# Side-chain requirements for a minibinder against an SCP2 domain-containing protein

The target was an SCP2 domain-containing protein from Thermofilaceae, possibly represented here by a single domain. Its binding site comprised several helices and adjoining strands and loops, with nonpolar side chains interspersed among polar and charged ones.

Target sequence: MVGMPVDMTTCILLDAIKRRLNTSEKFKSAARGWTGTILVKLTPTLPGLPYVYKTFITIRDGRCAEIRALEPEEEEKADITVEMSVSTFDVLLRGEASSAAMVLRGRVKIKGKVFELLKRSAILEEVNRAMREMIFGGKAIPAMLPYLKREFTF

The starting design was a three-helix minibinder of 69 residues: MEEEIKEQEEFLEELFEMLRDFLEKNGDKEEKEFFERIYRIFKEAPKTSETFLEIFLALLFLIRKIFRR

Co-folded model of the target and the binder:
């Protein structure tokens, strides 16, 4: 594919999540009137996996403008940083607890302009739902496989 | 629930197969070692949603490193 980004699989996944967020009325309502950036950090829970997974989310007045993955060594300042283990993220993705409940339990740490996010608690919940649909609902498999096969057979 | 876990496992197996074939032909030493570490964890760790999520995230990281070069 001439002119395609080198990291096609990640781009396709994150773009699908962005589009899913931007078609969610709950997300639009929660993000209305807010412009800011959120950095989500996931710490590993399995021994031998040596990375911190970072996702940078840019929101402009009711819309997700950008979602991109950062390299572990990449430093990017955001208005809000949300930190949790992959174990906690799995609980949130499965819908077994809200982000707010996990903050109160000390399993999700929010730093920065915390009150802006707490007023808009549905933002993280809609991100969790979109990720769940792409990862656990099987929707990512049909979208990703053609690009994976193309990239790995070229 | 049990069907969902099985589907996640089957998806990951397919992803591992494709990456293994690619890396055998095109991978450097570091990529191959990281692949084998992830695969060993996949085979030895409990078959749970949490494990499969973390394996998936590690594989995405590996794929990004392969195509970044």
């Amino acid at each position: 594919m001439v002119g395609m980004p080198v990291d096609m699989t990640t781009c396709i996944l994150l773009d699908a999540i962005k589009r899913r967020l931007n078609t969610s009325e709950k997300f639009k309502s929660a993000a209305r009137g807010w412009t800011g950036t959120i950095l989500v950090k996931l710490t590993p829970t399995l021994p031998g996996l040596p990375y911190v997974y970072k996702t940078f989310i840019t929101i402009r007045d009711g819309r997700c403008a950008e979602i991109r993955a950062l390299e572990p060594e990449e430093e990017e300042k955001a208005d809000i940083t949300v930190e949790m283990s992959v174990s906690t993220f799995d609980v949130l993705l499965r819908g077994e607890a809200s982000s707010a409940a996990m903050v109160l339990r000390g399993r999700v740490k929010i730093k920065g302009k915390v009150f802006e996010l707490l007023k808009r608690s549905a933002i993280l919940e809609e991100v969790n739902r979109a990720m769940r649909e792409m990862i656990f609902g099987g929707k990512a498999i049909p979208a990703m496989l053609p690009y994976l096969k193309r990239e790995f057979t070229f | 629930m049990e069907e969902e876990i099985k589907e996640q496992e089957e998806f990951l197996e397919e992803l591992f197969e494709m990456l293994r074939d690619f890396l055998e032909k095109n991978g450097d030493k570091e990529e191959k070692e990281f692949f084998e570490r992830i695969y060993r964890i996949f085979k030895e760790a409990p078959k749970t949603s949490e494990t499969f999520l973390e394996i998936f995230l590690a594989l995405l990281f590996l794929i990004r490193k392969i195509f970044r070069r």

Each variant was compared with the best design so far, termed the working design. All structures and outcomes reflect a computed view of the interface, and none was measured in a laboratory.

## 1. F34E

Binder F34, in helix 2, had no consistent target contact. The F34E variant, set against the starting design, was a stronger predicted binder and became the working design. E34 lay against target Y51 and hydrogen-bonded to it, suggesting that a carboxylate suited the tyrosine hydroxyl as a phenyl ring could not.

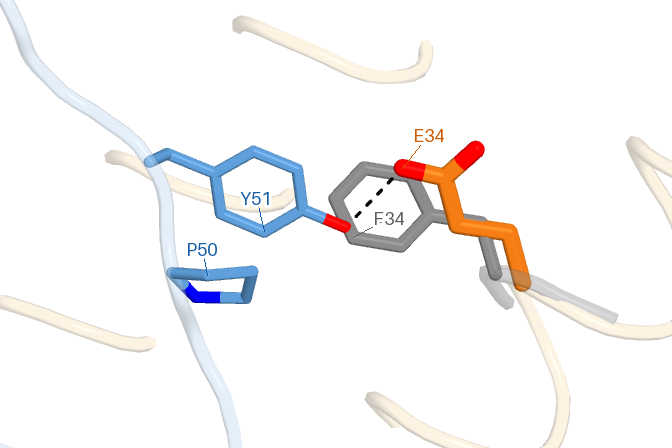
F34E beside target P50 and Y51, with the old side chain gray, the new one orange and target residues blue. In every panel, a dashed line is a polar contact in that particular model; a bond that most other predictions lack is treated as absent in the text.

## 2. L57I

Binder L57, in helix 3, rested against target Y53 and V86. Variant L57I behaved in the prediction as a severely compromised binder and was discarded. No reliable bound arrangement emerged. Since the two side chains are equally large and similarly nonpolar, the position of the branch probably mattered.

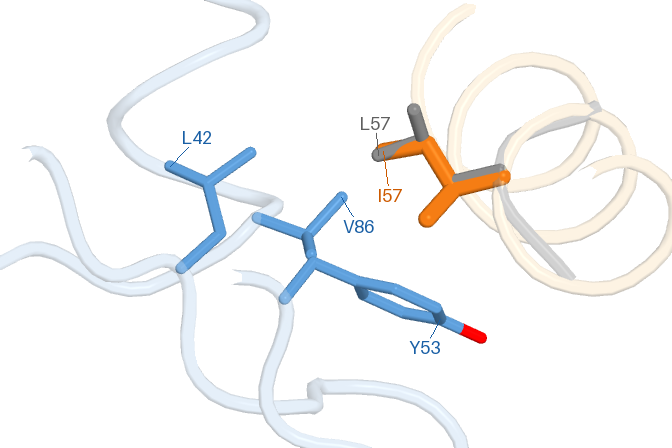
L57I with target L42, Y53 and V86.

## 3. F22Y+L57Y

This design altered binder F22, which touched target F152 from helix 1, and L57, the partner of target Y53 and V86. The prediction was greatly reduced binding, and the pair was dropped. The binder could not be placed with confidence. Tyrosine may have been too bulky at position 57, although the substitutions were not separated.

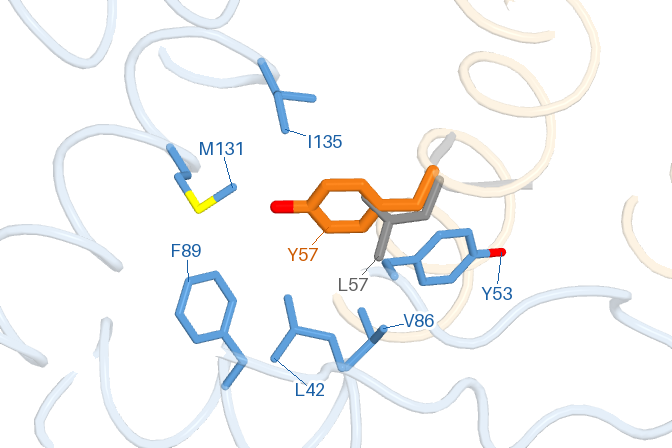
L57Y among target L42, Y53, V86 and F89.

## 4. E50L+R68H

In helix 3, binder E50 hydrogen-bonded to target S87 and touched D90, while binder R68 formed a salt bridge with target E71. Carrying E50L+R68H, the binder was predicted to bind like the working design, which was retained. L50 met target V86, S87 and D90, whereas H68 only grazed the target and binder S49 lost its hydrogen bond to target D90. Added nonpolar contact may have offset the polar losses.

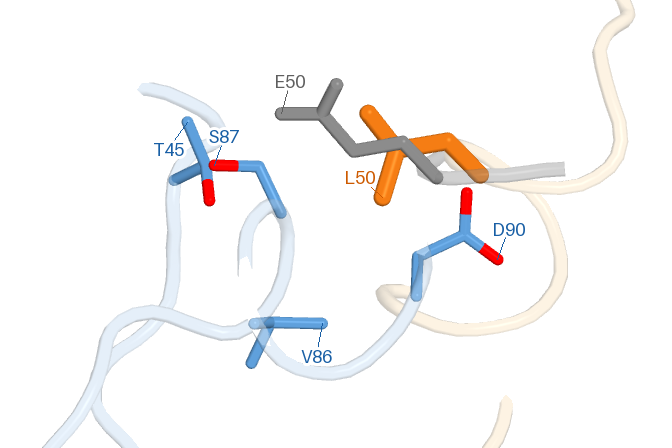
E50L with target T45, V86, S87 and D90.

## 5. E14K+I55V

Binder E14, in helix 1, touched target L145 and formed a salt bridge with K149; binder I55, in helix 3, grazed target L49. Set against the working design, E14K+I55V was a stronger predicted binder, and both substitutions were kept. Neither new side chain made much contact, though binder M18 gained target F152. The contacts did not readily explain an improvement that cost a salt bridge.

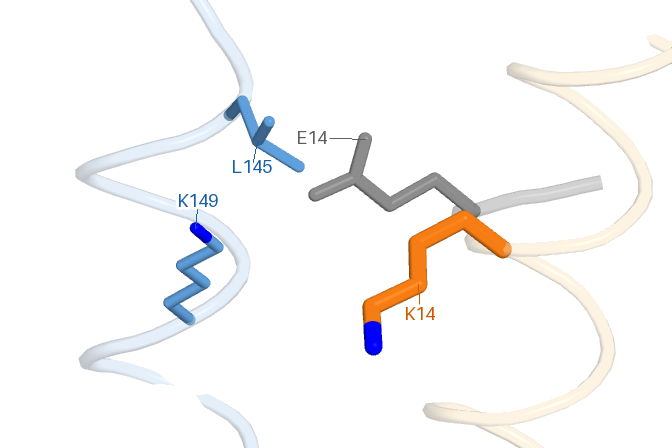
E14K near target L145 and K149.

## 6. F22Y+A58N

Binder F22 touched target F152. Binder A58, in helix 3, lay against target L49 and Y51, with its backbone hydrogen-bonded to target Y53. Variant F22Y+A58N was modelled as a badly compromised binder and was set aside. Y22 reached target F152 and F154, while N58 kept target L49 and bonded to Y53 but lost Y51. A larger, polar residue may have fitted the alanine's space poorly, but this pair could not establish that.

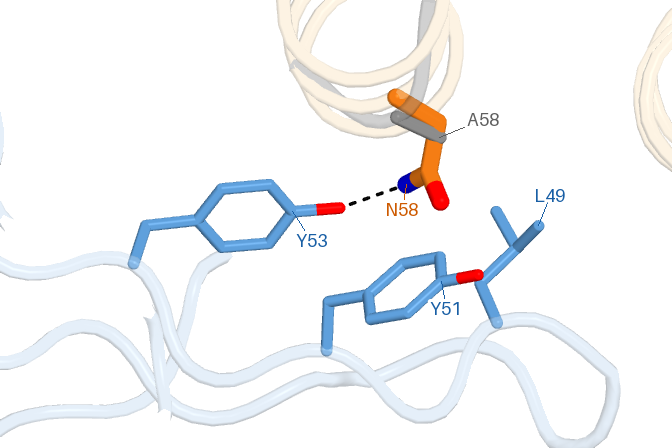
A58N with target L49, Y51 and Y53.

## 7. F22Y+F61E

Binder F22, against target F152, was next replaced together with F61, which met target Y51 and P72 from helix 3. The prediction was a sharp loss of binding, and neither substitution was adopted. No dependable complex was obtained. Placing a carboxylate against those rings, near target E71, was a plausible cause.

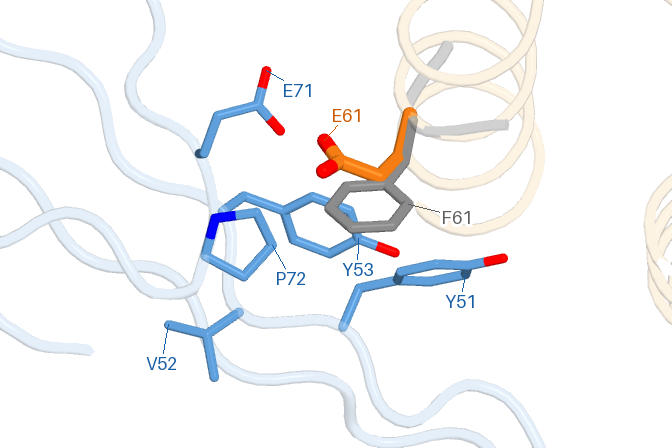
F61E near target Y51, Y53, E71 and P72.

## 8. E54L+L57E

Binder E54, in helix 3, touched target P44, T45, L46 and V86 and hydrogen-bonded to the backbone of T45 and L46. Binder L57 contacted target Y53 and V86. Carrying E54L+L57E, the binder was expected to bind far worse and was rejected. Its placement was uncertain. Removing the loop's hydrogen-bond partner, burying a charge at position 57, or both could have been responsible.

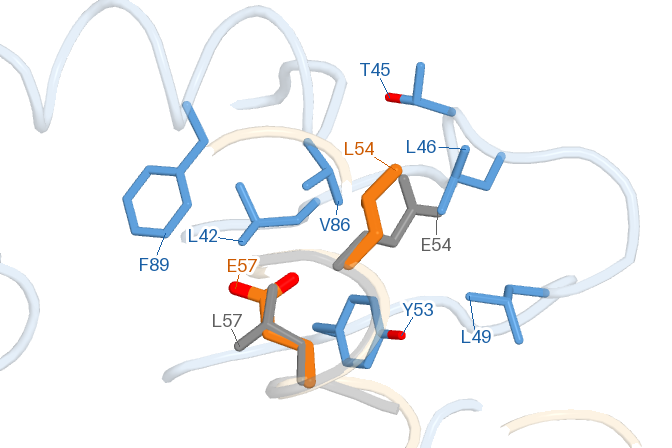
E54L+L57E laid onto the earlier design's pose, with target T45, L46, Y53 and V86.

## 9. E9R+F67K

Binder E9, in helix 1, had no stable contact, while F67, near the end of helix 3, touched target P5, V6, E151 and F152. The E9R+F67K variant was a stronger predicted binder than the working design and replaced it. K67 formed a salt bridge with target E151, and R9 remained free. Charge pairing was the likelier explanation, though an indirect contribution from R9 could not be excluded.

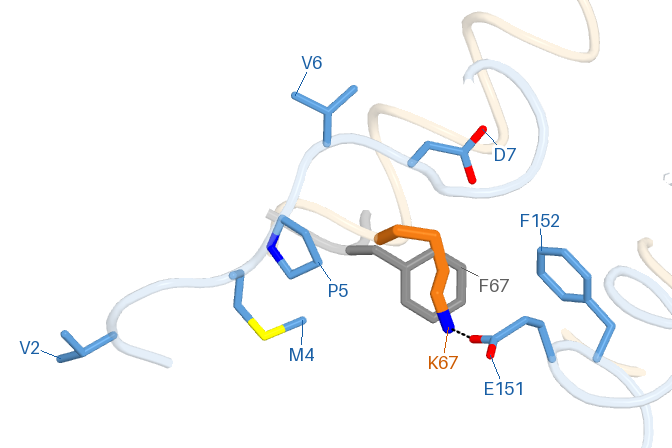
F67K with target P5, V6, D7, E151 and F152.

## 10. E4Q+L60T

Binder E4, in helix 1, brushed target F136 and G137; binder L60, in helix 3, lightly touched target D7, T9, T10, L13 and M144. Variant E4Q+L60T behaved computationally as a compromised binder and was not kept. Q4 hydrogen-bonded to the backbone of target F136, but T60 grazed only target D7 and T10. Losing leucine's loose nonpolar cover may have outweighed the new bond.

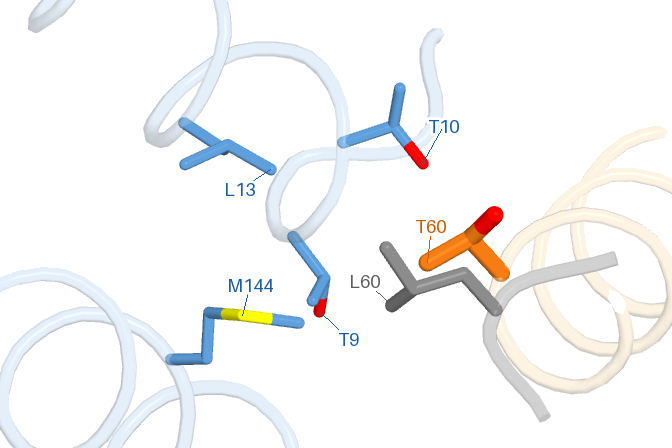
L60T with target T9, T10, L13 and M144.

## 11. E34L+L60Y

This design replaced binder E34, the hydrogen-bond partner of target Y51, and the lightly engaged L60. Predicted binding fell steeply, so the working design stood. L34 still touched target Y51 but could not hydrogen-bond, and Y60 pressed on target L13. The missing bond, crowding by the tyrosine, or both may have caused the decline.

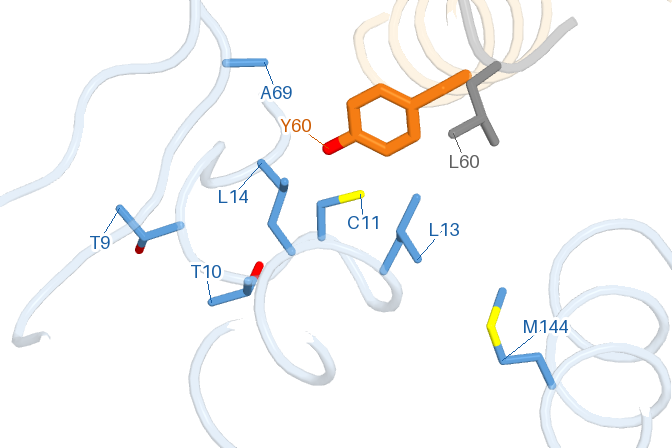
L60Y among target T9, T10, L13 and M144.

## 12. A58N

Binder A58, then touching target Y51 and bonded through its backbone to target Y53, was changed alone. Carrying A58N, the binder was predicted to bind far worse, and alanine was retained. N58 contacted target L49 and hydrogen-bonded to Y53, while binder L57 lost target V86. Asparagine therefore sufficed for a large penalty in this background, perhaps by disturbing neighbouring packing.

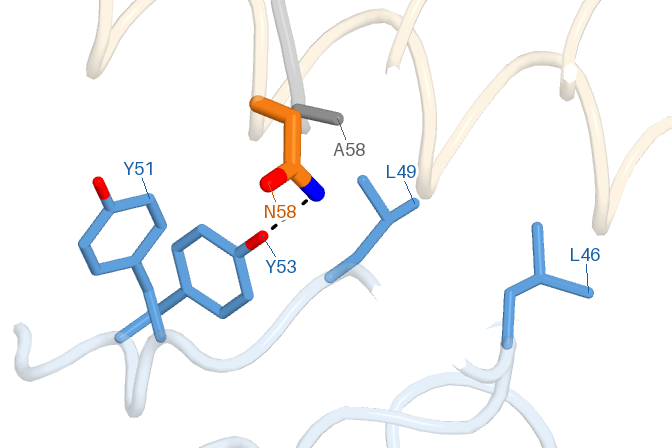
A58N with target L46, L49, Y51 and Y53.

## 13. A58M

The same binder alanine, beside target Y51, was exchanged for methionine. Set against the working design, A58M was a weaker predicted binder and was dropped. M58 met target L49 and Y51, but binder F11 lost target L145 and L148. A flexible nonpolar chain seemed better tolerated than asparagine, although its bulk may have shifted the binder.

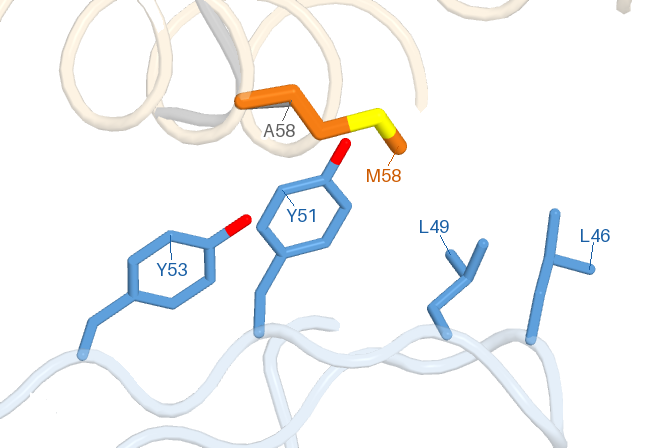
A58M with target L46, L49, Y51 and Y53.

## 14. Q8F+F22Y

In helix 1, binder Q8 touched target F136 and hydrogen-bonded to its backbone, while binder F22 met target F152. Variant Q8F+F22Y was modelled as an improved binder and became the working design. F8 covered target I135 and F136, and Y22 kept target F152. Broader hydrophobic contact at position 8 plausibly repaid the lost bond, but neither substitution was tested alone.

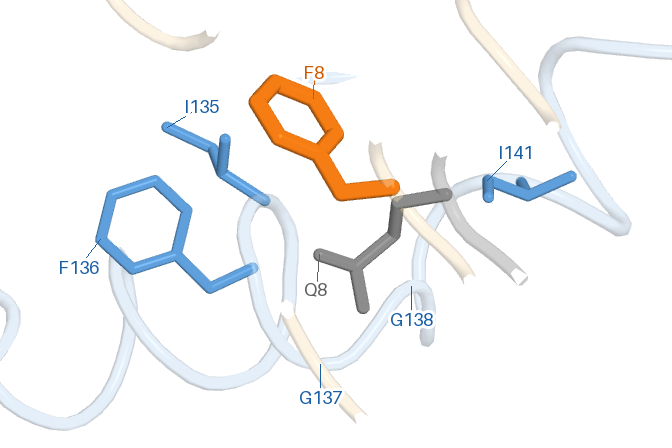
Q8F with target I135, F136, G137 and I141.

## 15. L53F

Binder L53, in helix 3, sat among target V86, F89, D90, L93 and F136. For L53F, the prediction was much weaker binding, and leucine stayed. F53 gained target I135 but lost D90 and F136, and contacts along binder helix 1 changed. The rigid ring probably fitted this pocket less well than leucine.

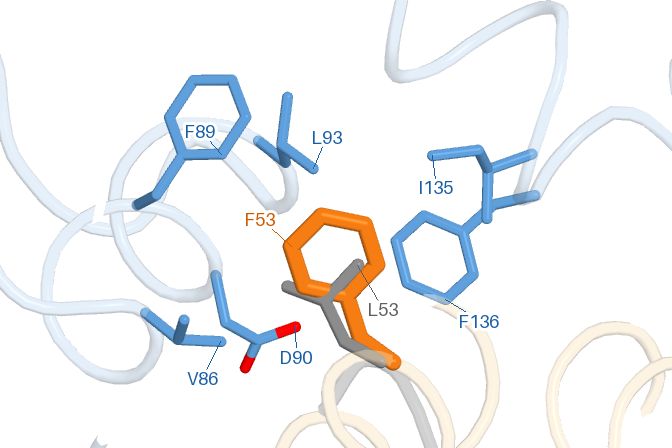
L53F among target V86, F89, D90, L93, I135 and F136.

## 16. L19F+A58P

Binder L19, in helix 1, touched target F152, and binder A58 touched target L49 and Y51. Carrying L19F+A58P, the binder was expected to bind worse and was not taken forward. F19 retained target F152, whereas P58 lost target Y51. Proline lacks a backbone amide hydrogen and may have distorted helix 3, though F19 could also have contributed.

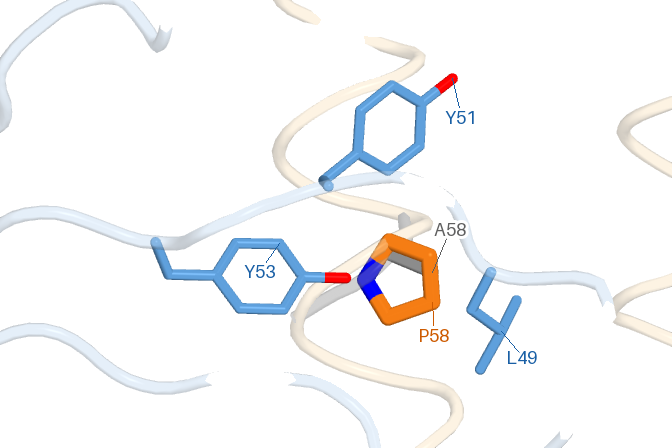
A58P with target L49, Y51 and Y53.

## 17. A58N+F61I

Binder A58 lay against target L49 and Y51, and binder F61, one turn away, against target Y51, Y53 and P72. The A58N+F61I variant was predicted to be about equivalent to the working design, which remained in place. N58 touched target L49, and I61 touched target Y51 and Y53. Asparagine's earlier penalty was not apparent, possibly because isoleucine made room for it or compensated independently.

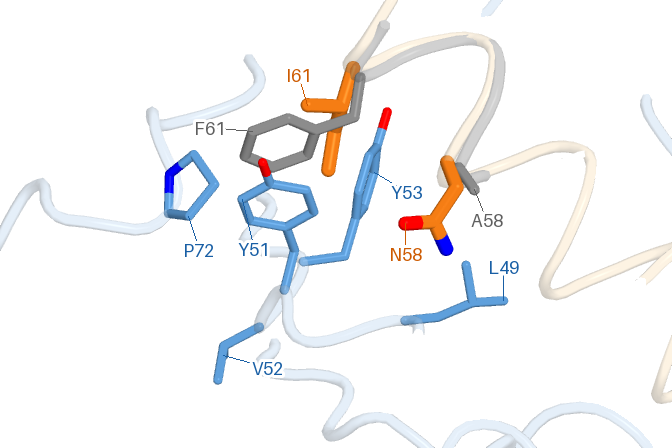
A58N+F61I with target L49, Y51, Y53 and P72.

## 18. F61I

Binder F61, contacting target Y51, Y53 and P72, was then replaced alone. Variant F61I behaved in the prediction as an improved binder and was adopted. I61 kept the same partners, and binder E54 gained a hydrogen bond to target Y53. The smaller hydrophobic residue may have let helix 3 settle more favourably. Comparison with design 17 implied that asparagine at position 58 remained costly beside isoleucine.

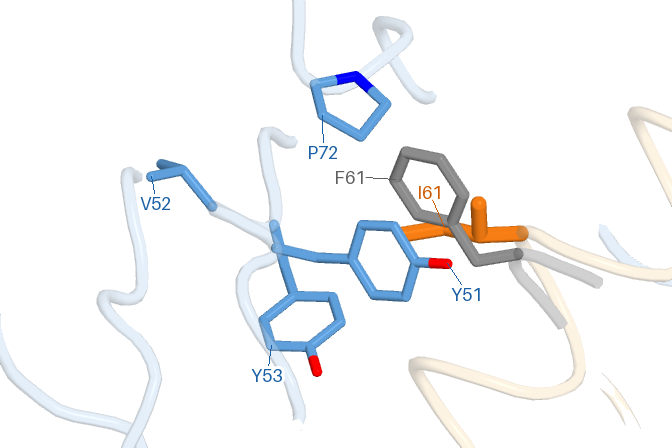
F61I with target Y51, V52, Y53 and P72.

## 19. R37K+E54R

Binder R37, in helix 2, only grazed target G48, while binder E54 lay along the target loop, hydrogen-bonding to Y53 and the backbone of T45 and L46. The prediction for R37K+E54R was greatly reduced binding, and the pair was discarded. K37 had no lasting contact, and R54 retained only target V86. Arginine cannot accept hydrogen bonds from backbone amides as glutamate does, a likely cause, although its effect was not isolated.

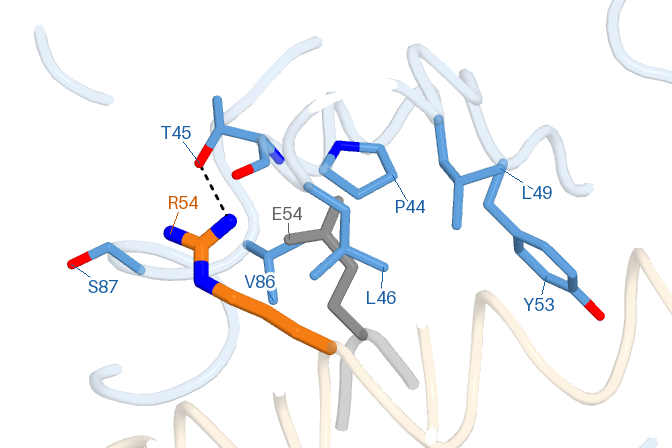
E54R with target P44, T45, L46, Y53 and V86.

## The final design and what the target favours

The best design was design 18, which combined Q8F+E9R+E14K+F22Y+F34E+I55V+F61I+F67K. It was predicted to bind far better than the starting design, with a confidently modelled interface.

Final sequence: MEEEIKEFREFLEKLFEMLRDYLEKNGDKEEKEEFERIYRIFKEAPKTSETFLEVFLALLILIRKIKRR

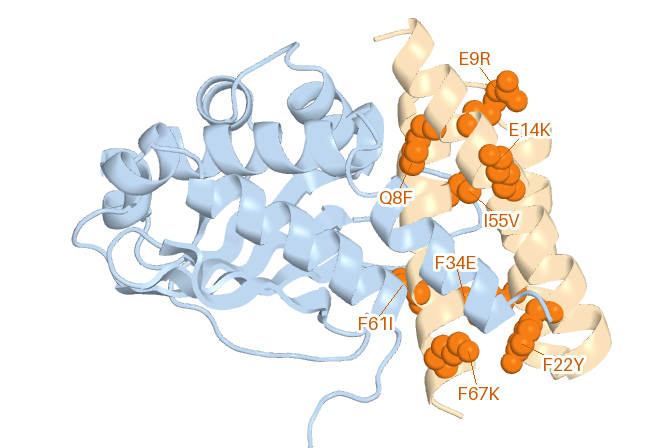
The final complex, with the target pale blue, the binder pale orange and side chains differing from the start as orange spheres.

The predictions favoured a closely fitted core on binder helix 3: leucine at 53 in the pocket around target F89, leucine at 57 against target Y53, alanine at 58 beside target L49 and Y51, and isoleucine at 61 near target P72. Around this core, they favoured glutamate at binder position 34 for target Y51 and, on evidence from paired substitutions, glutamate at 54 for the backbone of target T45 and L46.

Support for binder F8 against target I135 and F136, binder K67 against target E151, and retention of binder L60 likewise came only from pairs. Binder F11, L15, M18, L19 and Y22 covered the target's surface from I141 to T153, although their individual importance was untested.

The predictions disfavoured isoleucine at binder position 57, phenylalanine at 53 and larger residues at 58. Designs that removed the glutamate at 34 or 54, placed tyrosine at 57 or 60, or put a charge at 57 or 61 also fared poorly. Within the core, side-chain shape appeared to matter as much as hydrophobicity.